Stepwise substitution of a nanobody against a Corynebacterium thioredoxin family protein

The target is a thioredoxin family protein from Corynebacterium, or possibly one domain of it: MKQVELMVRATCGSCERVAAQIAPVVEQCGAQLTLVDVDASPSLNAEFGDRVPVVVIDGEEFACWEVDNADLAEALSE

The starting nanobody, numbered sequentially along its chain, is: QVQLQQSGGGLVQAGGSLRLSCAASGRTFSNYAMGWFRQAPGKEREFVGGISSRGGRTTYADSVRGRFTISRDDAKATVYLQMNSLKPEDTAVYYCATPEPSYYSGRSPVKVIWGQGTQVTVSS

Modelled complex:
Amino acid sequence: MKQVELMVRATCGSCERVAAQIAPVVEQCGAQLTLVDVDASPSLNAEFGDRVPVVVIDGEEFACWEVDNADLAEALSE
Amino acid sequence: QVQLQQSGGGLVQAGGSLRLSCAASGRTFSNYAMGWFRQAPGKEREFVGGISSRGGRTTYADSVRGRFTISRDDAKATVYLQMNSLKPEDTAVYYCATPEPSYYSGRSPVKVIWGQGTQVTVSS
Repeated sequence: MKQVELMVRATCGSCERVAAQIAPVVEQCGAQLTLVDVDASPSLNAEFGDRVPVVVIDGEEFACWEVDNADLAEALSE
Repeated sequence: QVQLQQSGGGLVQAGGSLRLSCAASGRTFSNYAMGWFRQAPGKEREFVGGISSRGGRTTYADSVRGRFTISRDDAKATVYLQMNSLKPEDTAVYYCATPEPSYYSGRSPVKVIWGQGTQVTVSS
């Protein structure tokens, strides 16, 4: 089962929109979506804080800011 | 816990318009981002569009851009999908959905909360 992490911040409205966009696709593909608050960790903040939202699949960055659901579904099917 | 109640829908002729509603109920409202999806018979569920929790920023699938508009009324805890210039290809069951994180201060597994679905049928 693939693990999808969406790197987010509490003050990021576009992060919430992207979560709503991808969560059903991640579920339909049999993967798990987890929201990761970058402000809970100094290392996550340093890596992702200026670029949220960031989609990470099994530890590898897939996309930031915007994501295409068809591309995501294809990546989760591999 | 959030529940989503859909209303609207029905039968309409090509070129017509419909407005779907998705009302959130439960203990907490205000910061919902919402996605709209649809599933035609024999097809996979596809993303139609979404709206952010604040400011109302929207995005749309290419197949509906310019014809469909998503809006929100935060006082009523309701998100709308206005569908104009409807085509027979828009015939589907339409769903609203929102992610519900169980815990947000660090790592929050997401559960998708779905509306019950609303049939839209566009006759030629």

None of these binders has been made or assayed, and all structures and effects on binding are predictions.

Step 1. Ala33→Ile + Ser105→Ile gives a large predicted loss against the starting design, which serves as the reference. Ala33 in CDR1 rests against the target's helical Glu16, while Ser105 in CDR3 only grazes target Asp37. The variant cannot be placed reliably on the target. A branched side chain may crowd the helix at position 33, but either substitution could be responsible.

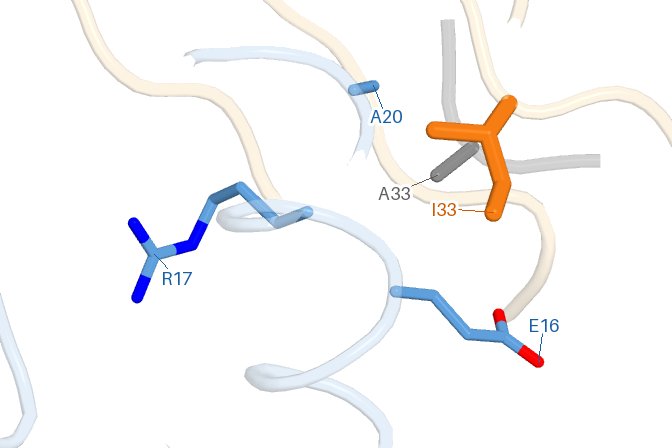
Ala33→Ile near target Glu16, Arg17 and Ala20, with the old side chain gray, the new one orange and target residues blue. Only one of the repeated predictions is pictured each time, with dashes for its possible hydrogen bonds; only those that persist from model to model count as bonds in the text.

Step 2. With Tyr104→Phe + Val110→Thr, the predicted loss is again large. Both positions lie in CDR3. Tyr104 skims target Ala10 and Asp37, whereas Val110 forms a backbone hydrogen bond with target Leu33 and nestles against Leu33 and Leu35. No dependable complex emerges, possibly because threonine, although shaped like valine, brings a hydroxyl onto this nonpolar patch.

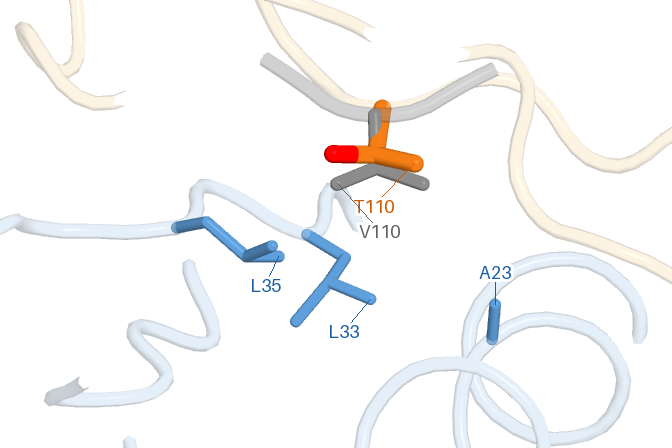
Val110→Thr beside target Ala23, Leu33 and Leu35.

Step 3. Gly106→Asn + Val110→Trp produces a large predicted loss. In the reference, both CDR3 residues pair with a target strand through backbone hydrogen bonds, Gly106 with Asp37 and Val110 with Leu33. The variant's binding mode is uncertain. Asparagine restricts the backbone more than glycine and tryptophan needs far more room than valine, so either might disturb the pairing.

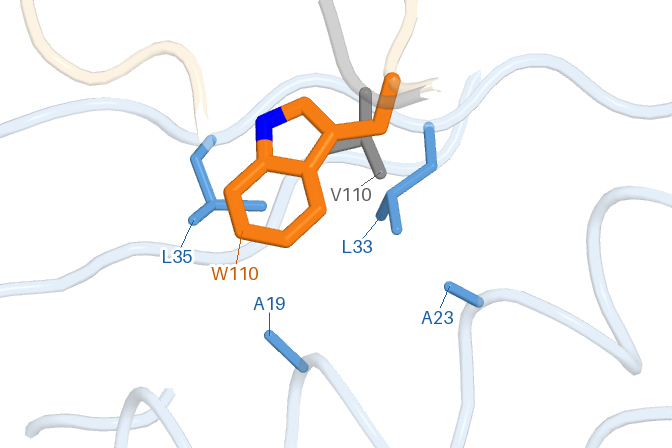
Val110→Trp among target Ala19, Ala23, Leu33 and Leu35.

Step 4. For Ser53→Trp + Val112→Ile, the result is a large predicted loss. Ser53 in CDR2 hydrogen-bonds to target Glu16, and Val112 in CDR3 lies on Ala23, Pro24 and Glu27 of the target helix. No reliable arrangement is found for the variant. Replacing a small hydroxyl with a bulky ring is the more drastic change, though isoleucine's extra carbon may also matter.

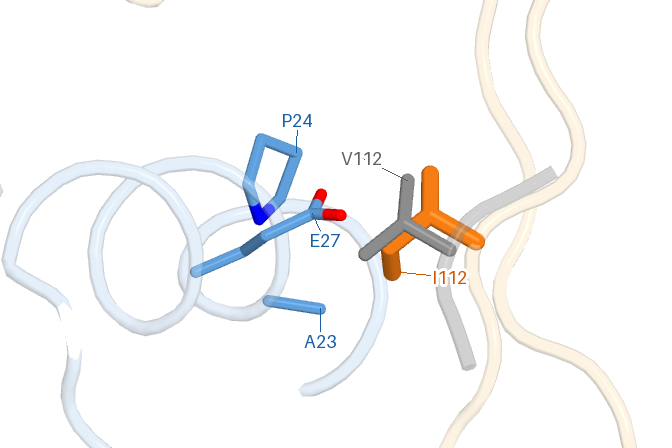
Val112→Ile beside target Ala23, Pro24 and Glu27.

Step 5. Ile51→Pro + Tyr104→Asn leads to a predicted loss, with no well-defined complex. Ile51 in CDR2 has only a glancing contact with target Arg17, as Tyr104 has with target Ala10 and Asp37, so the old contacts explain little. Proline lacks a backbone NH and could distort the strand leading into CDR2.

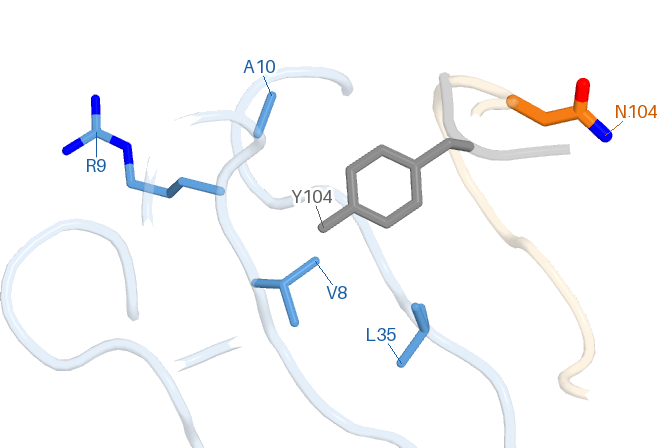
Tyr104→Asn near target Val8, Arg9, Ala10 and Leu35.

Step 6. Pro99→Glu + Ser105→Glu brings a large predicted loss. Pro99 in CDR3 covers target Ala19 and Ala20, and Ser105 lies at the fringe of target Asp37. The variant has no trustworthy placement. Plausibly both carboxylates are ill suited, one facing a nonpolar stretch of helix and the other approaching a like charge.

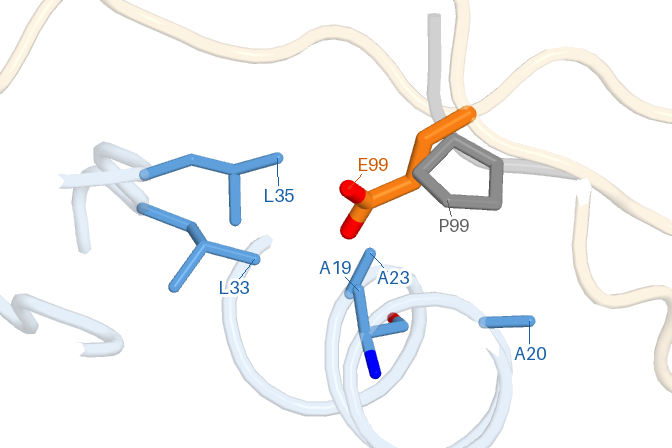
Pro99→Glu laid onto the earlier design's pose, with target Ala19, Ala20, Ala23, Leu33 and Leu35.

Step 7. The pair Ala33→Phe + Ser108→Thr yields a predicted loss. In the reference, Ala33 meets target Glu16 and Ser108 in CDR3 shares a backbone hydrogen bond with target Leu35; the variant's contacts cannot be assigned with confidence. As in step 1, limited room at position 33 is a possible cause, though threonine's contribution is unknown.

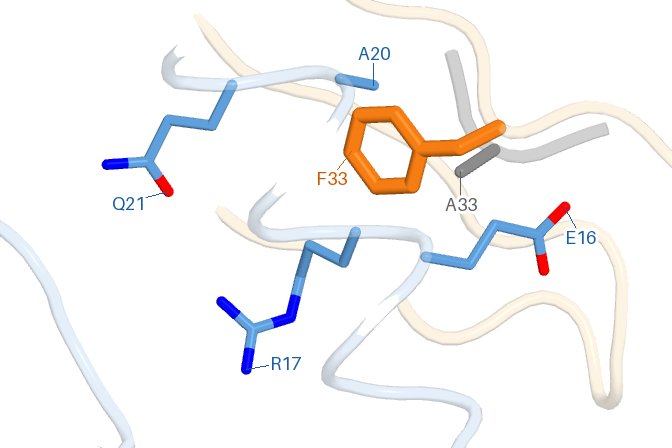
Ala33→Phe beside target Glu16, Arg17, Ala20 and Gln21.

Step 8. Arg57→Val + Arg107→Glu leaves predicted binding essentially unchanged, and the reference is kept. In CDR2, Arg57 only brushes target Arg17, whereas valine settles against Gly13 and Arg17, and binder Thr59 also reaches Arg17. In CDR3, Arg107 forms a salt bridge with target Glu5 and lies across Thr34 and Val36. Glutamate retains just a faint touch on Thr34, and the strand hydrogen bonds of binder Gly106 and Ser108 disappear. Relief of charge repulsion in CDR2 may offset the damage in CDR3.

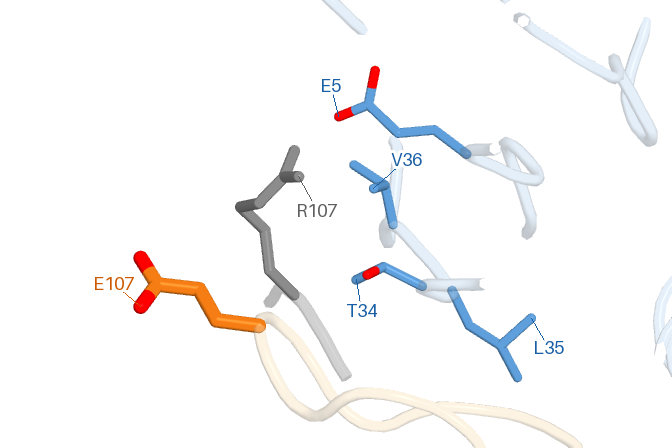
Arg107→Glu near target Glu5, Thr34, Leu35 and Val36.

Step 9. Gly35→Asn + Ser52→Arg results in a predicted loss. Gly35 in CDR1 is in marginal contact with target Ala20, and Ser52 in CDR2 leans on target Arg17. The modelled complex becomes unreliable. Both substitutions add bulk facing the helix, and the new arginine may also repel Arg17.

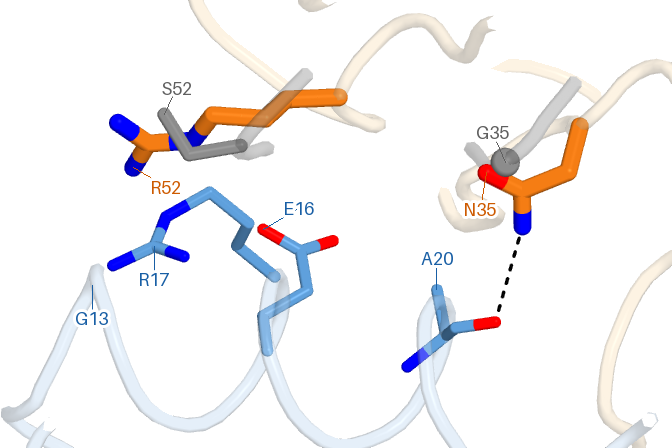
Ser52→Arg and Gly35→Asn with target Gly13, Glu16, Arg17 and Ala20.

Step 10. Arg57→Ser + Pro99→Ile gives a large predicted gain and becomes the reference. Ser57 hydrogen-bonds to target Arg17, which the former arginine scarcely reached. Ile99 rests on target Ala19, where proline covered both Ala19 and Ala20. Elsewhere in the binder, Thr59 takes over from Ser52 against Arg17, and framework Phe37 adds a contact with target Gln21. Exchanging a like charge for a hydrogen-bond partner is a plausible benefit, although the two substitutions cannot be credited separately.

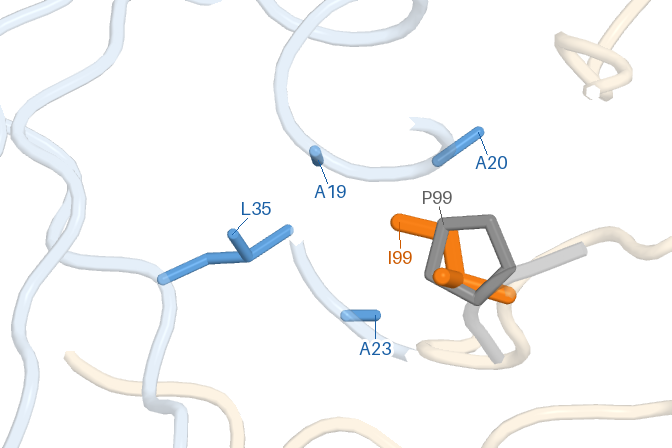
Pro99→Ile beside target Ala19, Ala20, Ala23 and Leu35.

Step 11. Ser57→Arg + Tyr104→Gly incurs a large predicted loss. The restored arginine gives up the hydrogen bond to target Arg17 and hardly touches it. Tyr104, which in the current reference lies against target Val8 and Leu35, becomes a glycine with no persistent contact. The returning positive charge, the missing ring or a more flexible CDR3 could each contribute.

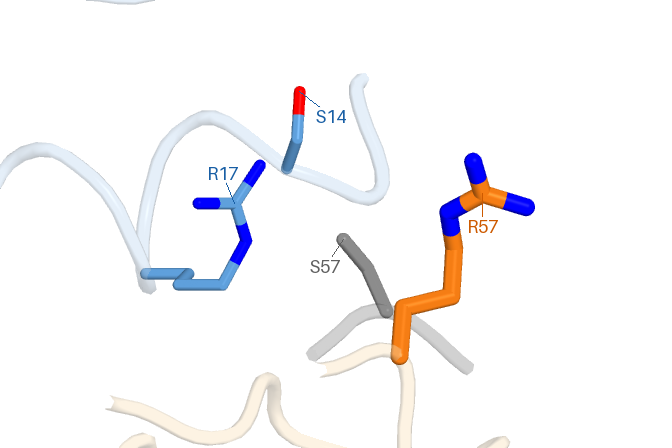
Ser57→Arg near target Ser14 and Arg17.

Step 12. From Asn31→Asp + Tyr104→Phe comes a predicted gain, and both substitutions enter the reference. Position 31 in CDR1 makes no lasting target contact in either form. Phe104 keeps tyrosine's contacts with target Val8 and Leu35 and extends to Arg9 and Asp37. The ring may seat better without its hydroxyl, though an indirect effect of Asp31 is possible. Phe104 also appeared in step 2, so suspicion for that loss falls on Thr110.

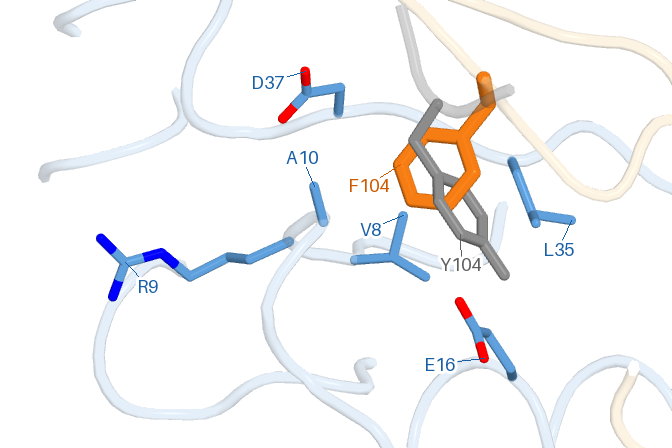
Tyr104→Phe among target Val8, Arg9, Ala10, Glu16, Leu35 and Asp37.

Step 13. Met34→Leu + Ile99→Phe makes no appreciable predicted difference and is not carried forward. Position 34 in CDR1 stays at the margin of target Ala20. Phe99 spreads beyond isoleucine's contact with target Ala19 to Glu16, Ala20 and Leu35. The site appears to accommodate a larger nonpolar group, but the wider contact brings no evident benefit.

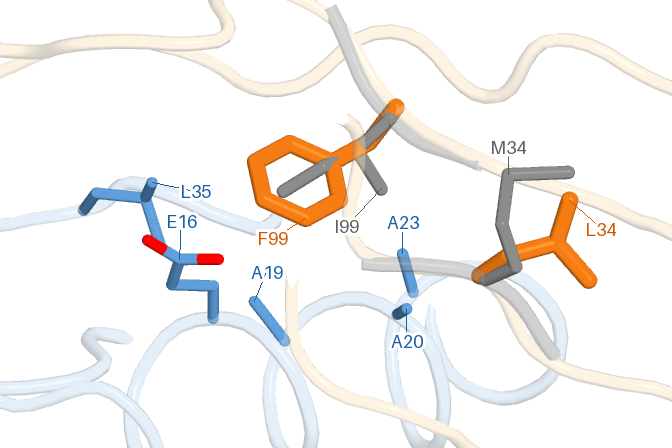
Ile99→Phe and Met34→Leu with target Glu16, Ala19, Ala20, Ala23 and Leu35.

Step 14. Under Ser57→Arg + Ile99→Val, the design suffers a large predicted loss. Arg57 merely grazes target Ser14 and Arg17, and the serine's hydrogen bond is gone. Val99 still covers target Ala19 and adds Ala20; binder Ala33 meets Arg17, while Phe104 leaves target Asp37. Because step 11 shares the arginine and the outcome, a positive charge beside Arg17 is the likeliest explanation.

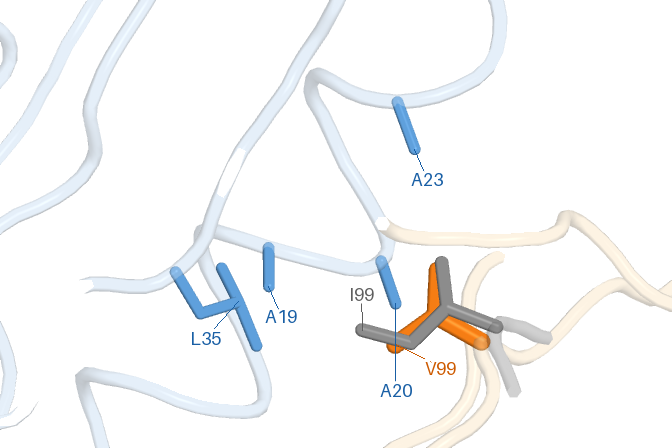
Ile99→Val beside target Ala19, Ala20, Ala23 and Leu35.

Step 15. Ser52→Tyr + Arg107→Lys causes a large predicted loss. Lysine preserves the salt bridge to target Glu5 and the contacts with Thr34 and Val36. Tyr52 presses on target Gly13, Glu16 and Arg17, where serine made only light contact with Gly13 and Arg17. Binder Ala33 gains a backbone hydrogen bond to Glu16, but Ser57 loses its bond to Arg17. This suggests that the ring disturbs the fit of CDR2.

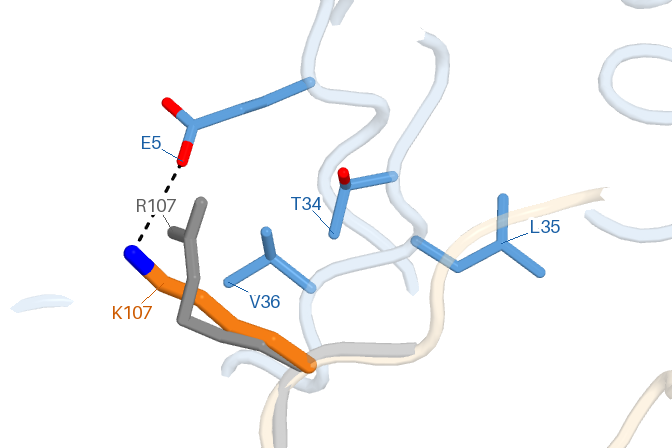
Arg107→Lys near target Glu5, Thr34, Leu35 and Val36.

Step 16. Ala33→Leu + Thr59→Asp registers a large predicted loss. Leu33 adds target Ala20 to alanine's contact with Glu16. Asp59 in CDR2 stays against target Arg17 and forms a salt bridge with it, but also comes close to target Glu66. Repulsion there may cancel the bridge's value, and leucine may crowd the helix, consistent with the other enlargements at position 33.

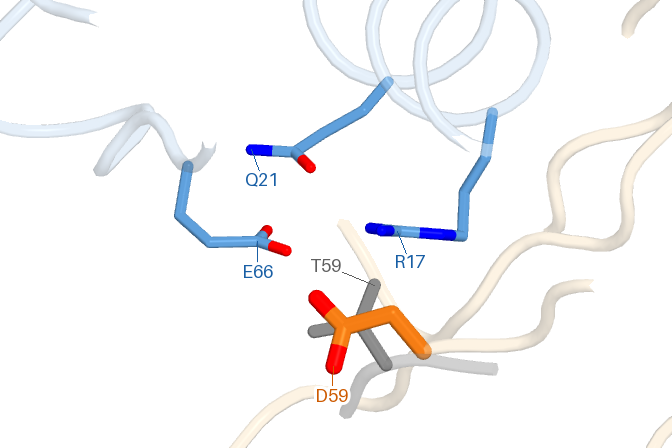
Thr59→Asp with target Arg17, Gln21 and Glu66.

Step 17. With Phe104→Ser + Ser108→Ala, predicted binding holds about level, and the reference stands. Ser104 gives up the ring's contacts with target Val8, Arg9 and Leu35 and only skims Asp37, while binder Tyr103 comes to rest on target Ala10, perhaps compensating. Ala108 keeps the backbone hydrogen bond to Leu35, which needs no side-chain hydroxyl. A ring at position 104 thus seems dispensable in this setting.

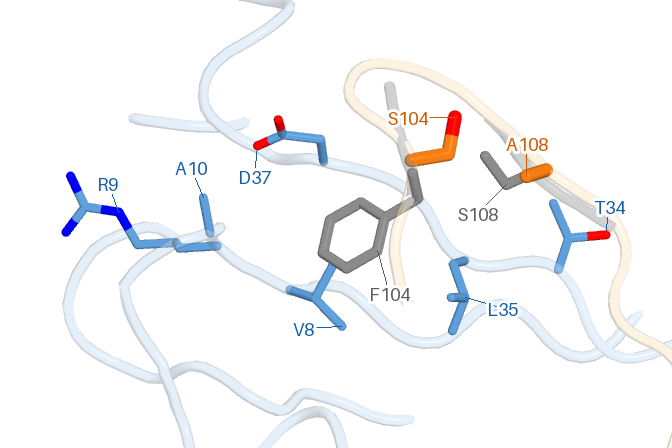
Phe104→Ser and Ser108→Ala with target Val8, Arg9, Ala10, Thr34, Leu35 and Asp37.

Step 18. Gly50→Tyr + Gly106→Val amounts to a large predicted loss. In CDR2, where glycine hardly reached target Arg17, Tyr50 hydrogen-bonds to Glu16 and lies on Arg17 and Ala20. Val106 retains the backbone bond to target Asp37 and adds a contact with Ala40, and framework Trp114 gains a hydrogen bond to target Glu27. However, binder Ser57 loses its bond to Arg17, Phe37 leaves Gln21 and Phe104 leaves Asp37. The added bulk probably shifts the surrounding interface.

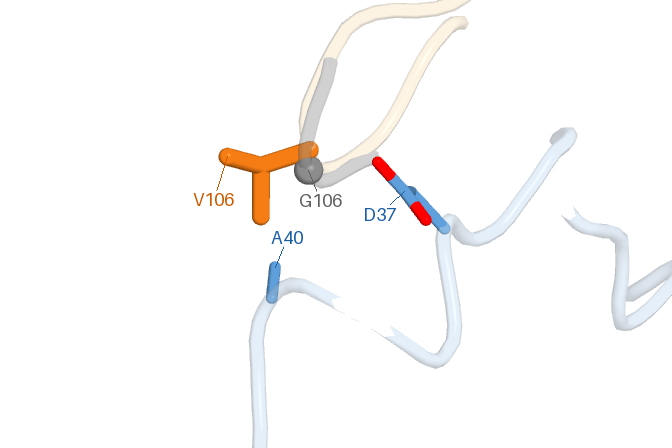
Gly106→Val beside target Asp37 and Ala40.

Step 19. Ser52→Asp + Val110→Tyr shows a large predicted loss. Asp52 turns a light contact into a salt bridge with target Arg17, yet Ser57's hydrogen bond to that residue disappears. Tyr110 keeps valine's side-chain contacts with target Leu33 and Leu35, reaches Ala23 and hydrogen-bonds to Glu27, but forfeits the backbone bond to Leu33. Binder Val112 also leaves Ala23. The new interactions apparently fail to repay those they displace.

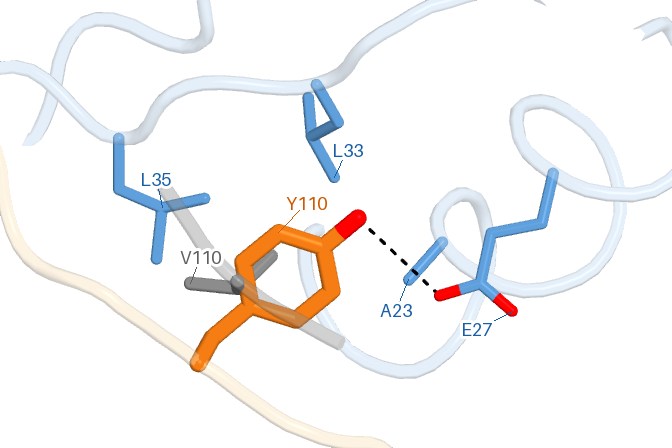
Val110→Tyr among target Ala23, Glu27, Leu33 and Leu35.

The best design overall is the reference from step 12, carrying Asn31→Asp + Arg57→Ser + Pro99→Ile + Tyr104→Phe. It has a confidently modelled interface and a large predicted gain over the start.

Its sequence is: QVQLQQSGGGLVQAGGSLRLSCAASGRTFSDYAMGWFRQAPGKEREFVGGISSRGGSTTYADSVRGRFTISRDDAKATVYLQMNSLKPEDTAVYYCATIEPSYFSGRSPVKVIWGQGTQVTVSS

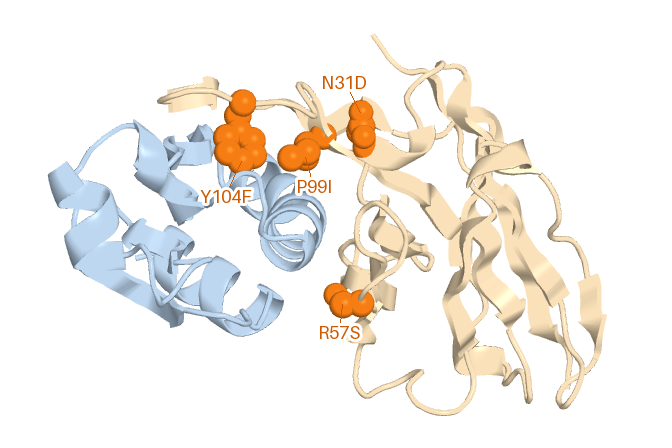
The final complex, with the target pale blue, the binder pale orange and side chains that differ from the start as orange spheres.

The predictions favor a binder that pairs CDR3 with the target's Leu33–Asp37 strand while fitting closely against the helix from Glu16 to Pro24. Binder Gly106, Ser108 and Val110 supply the backbone hydrogen bonds. Glycine at 106 and compact, nonpolar valine at 110 are preferred, while 108 appears to tolerate alanine. Arg107 complements target Glu5, and Phe104 suits the patch around target Val8 and Leu35, although a ring is not essential.

Along the helix, the predictions favor small residues at binder positions 33, 50 and 52, serines at 53 and 57 to hydrogen-bond with target Glu16 and Arg17, and neutral Thr59 against Arg17. Position 99 suits a nonpolar side chain such as isoleucine over target Ala19, while binder Phe37, Phe47, Val112 and Trp114 cover the target's Gln21–Pro24 region. Since every substitution came paired with another, these preferences are inferences. They argue chiefly against arginine beside target Arg17, acidic residues facing nonpolar surface or other carboxylates, and new bulk or salt bridges that cost an existing hydrogen bond.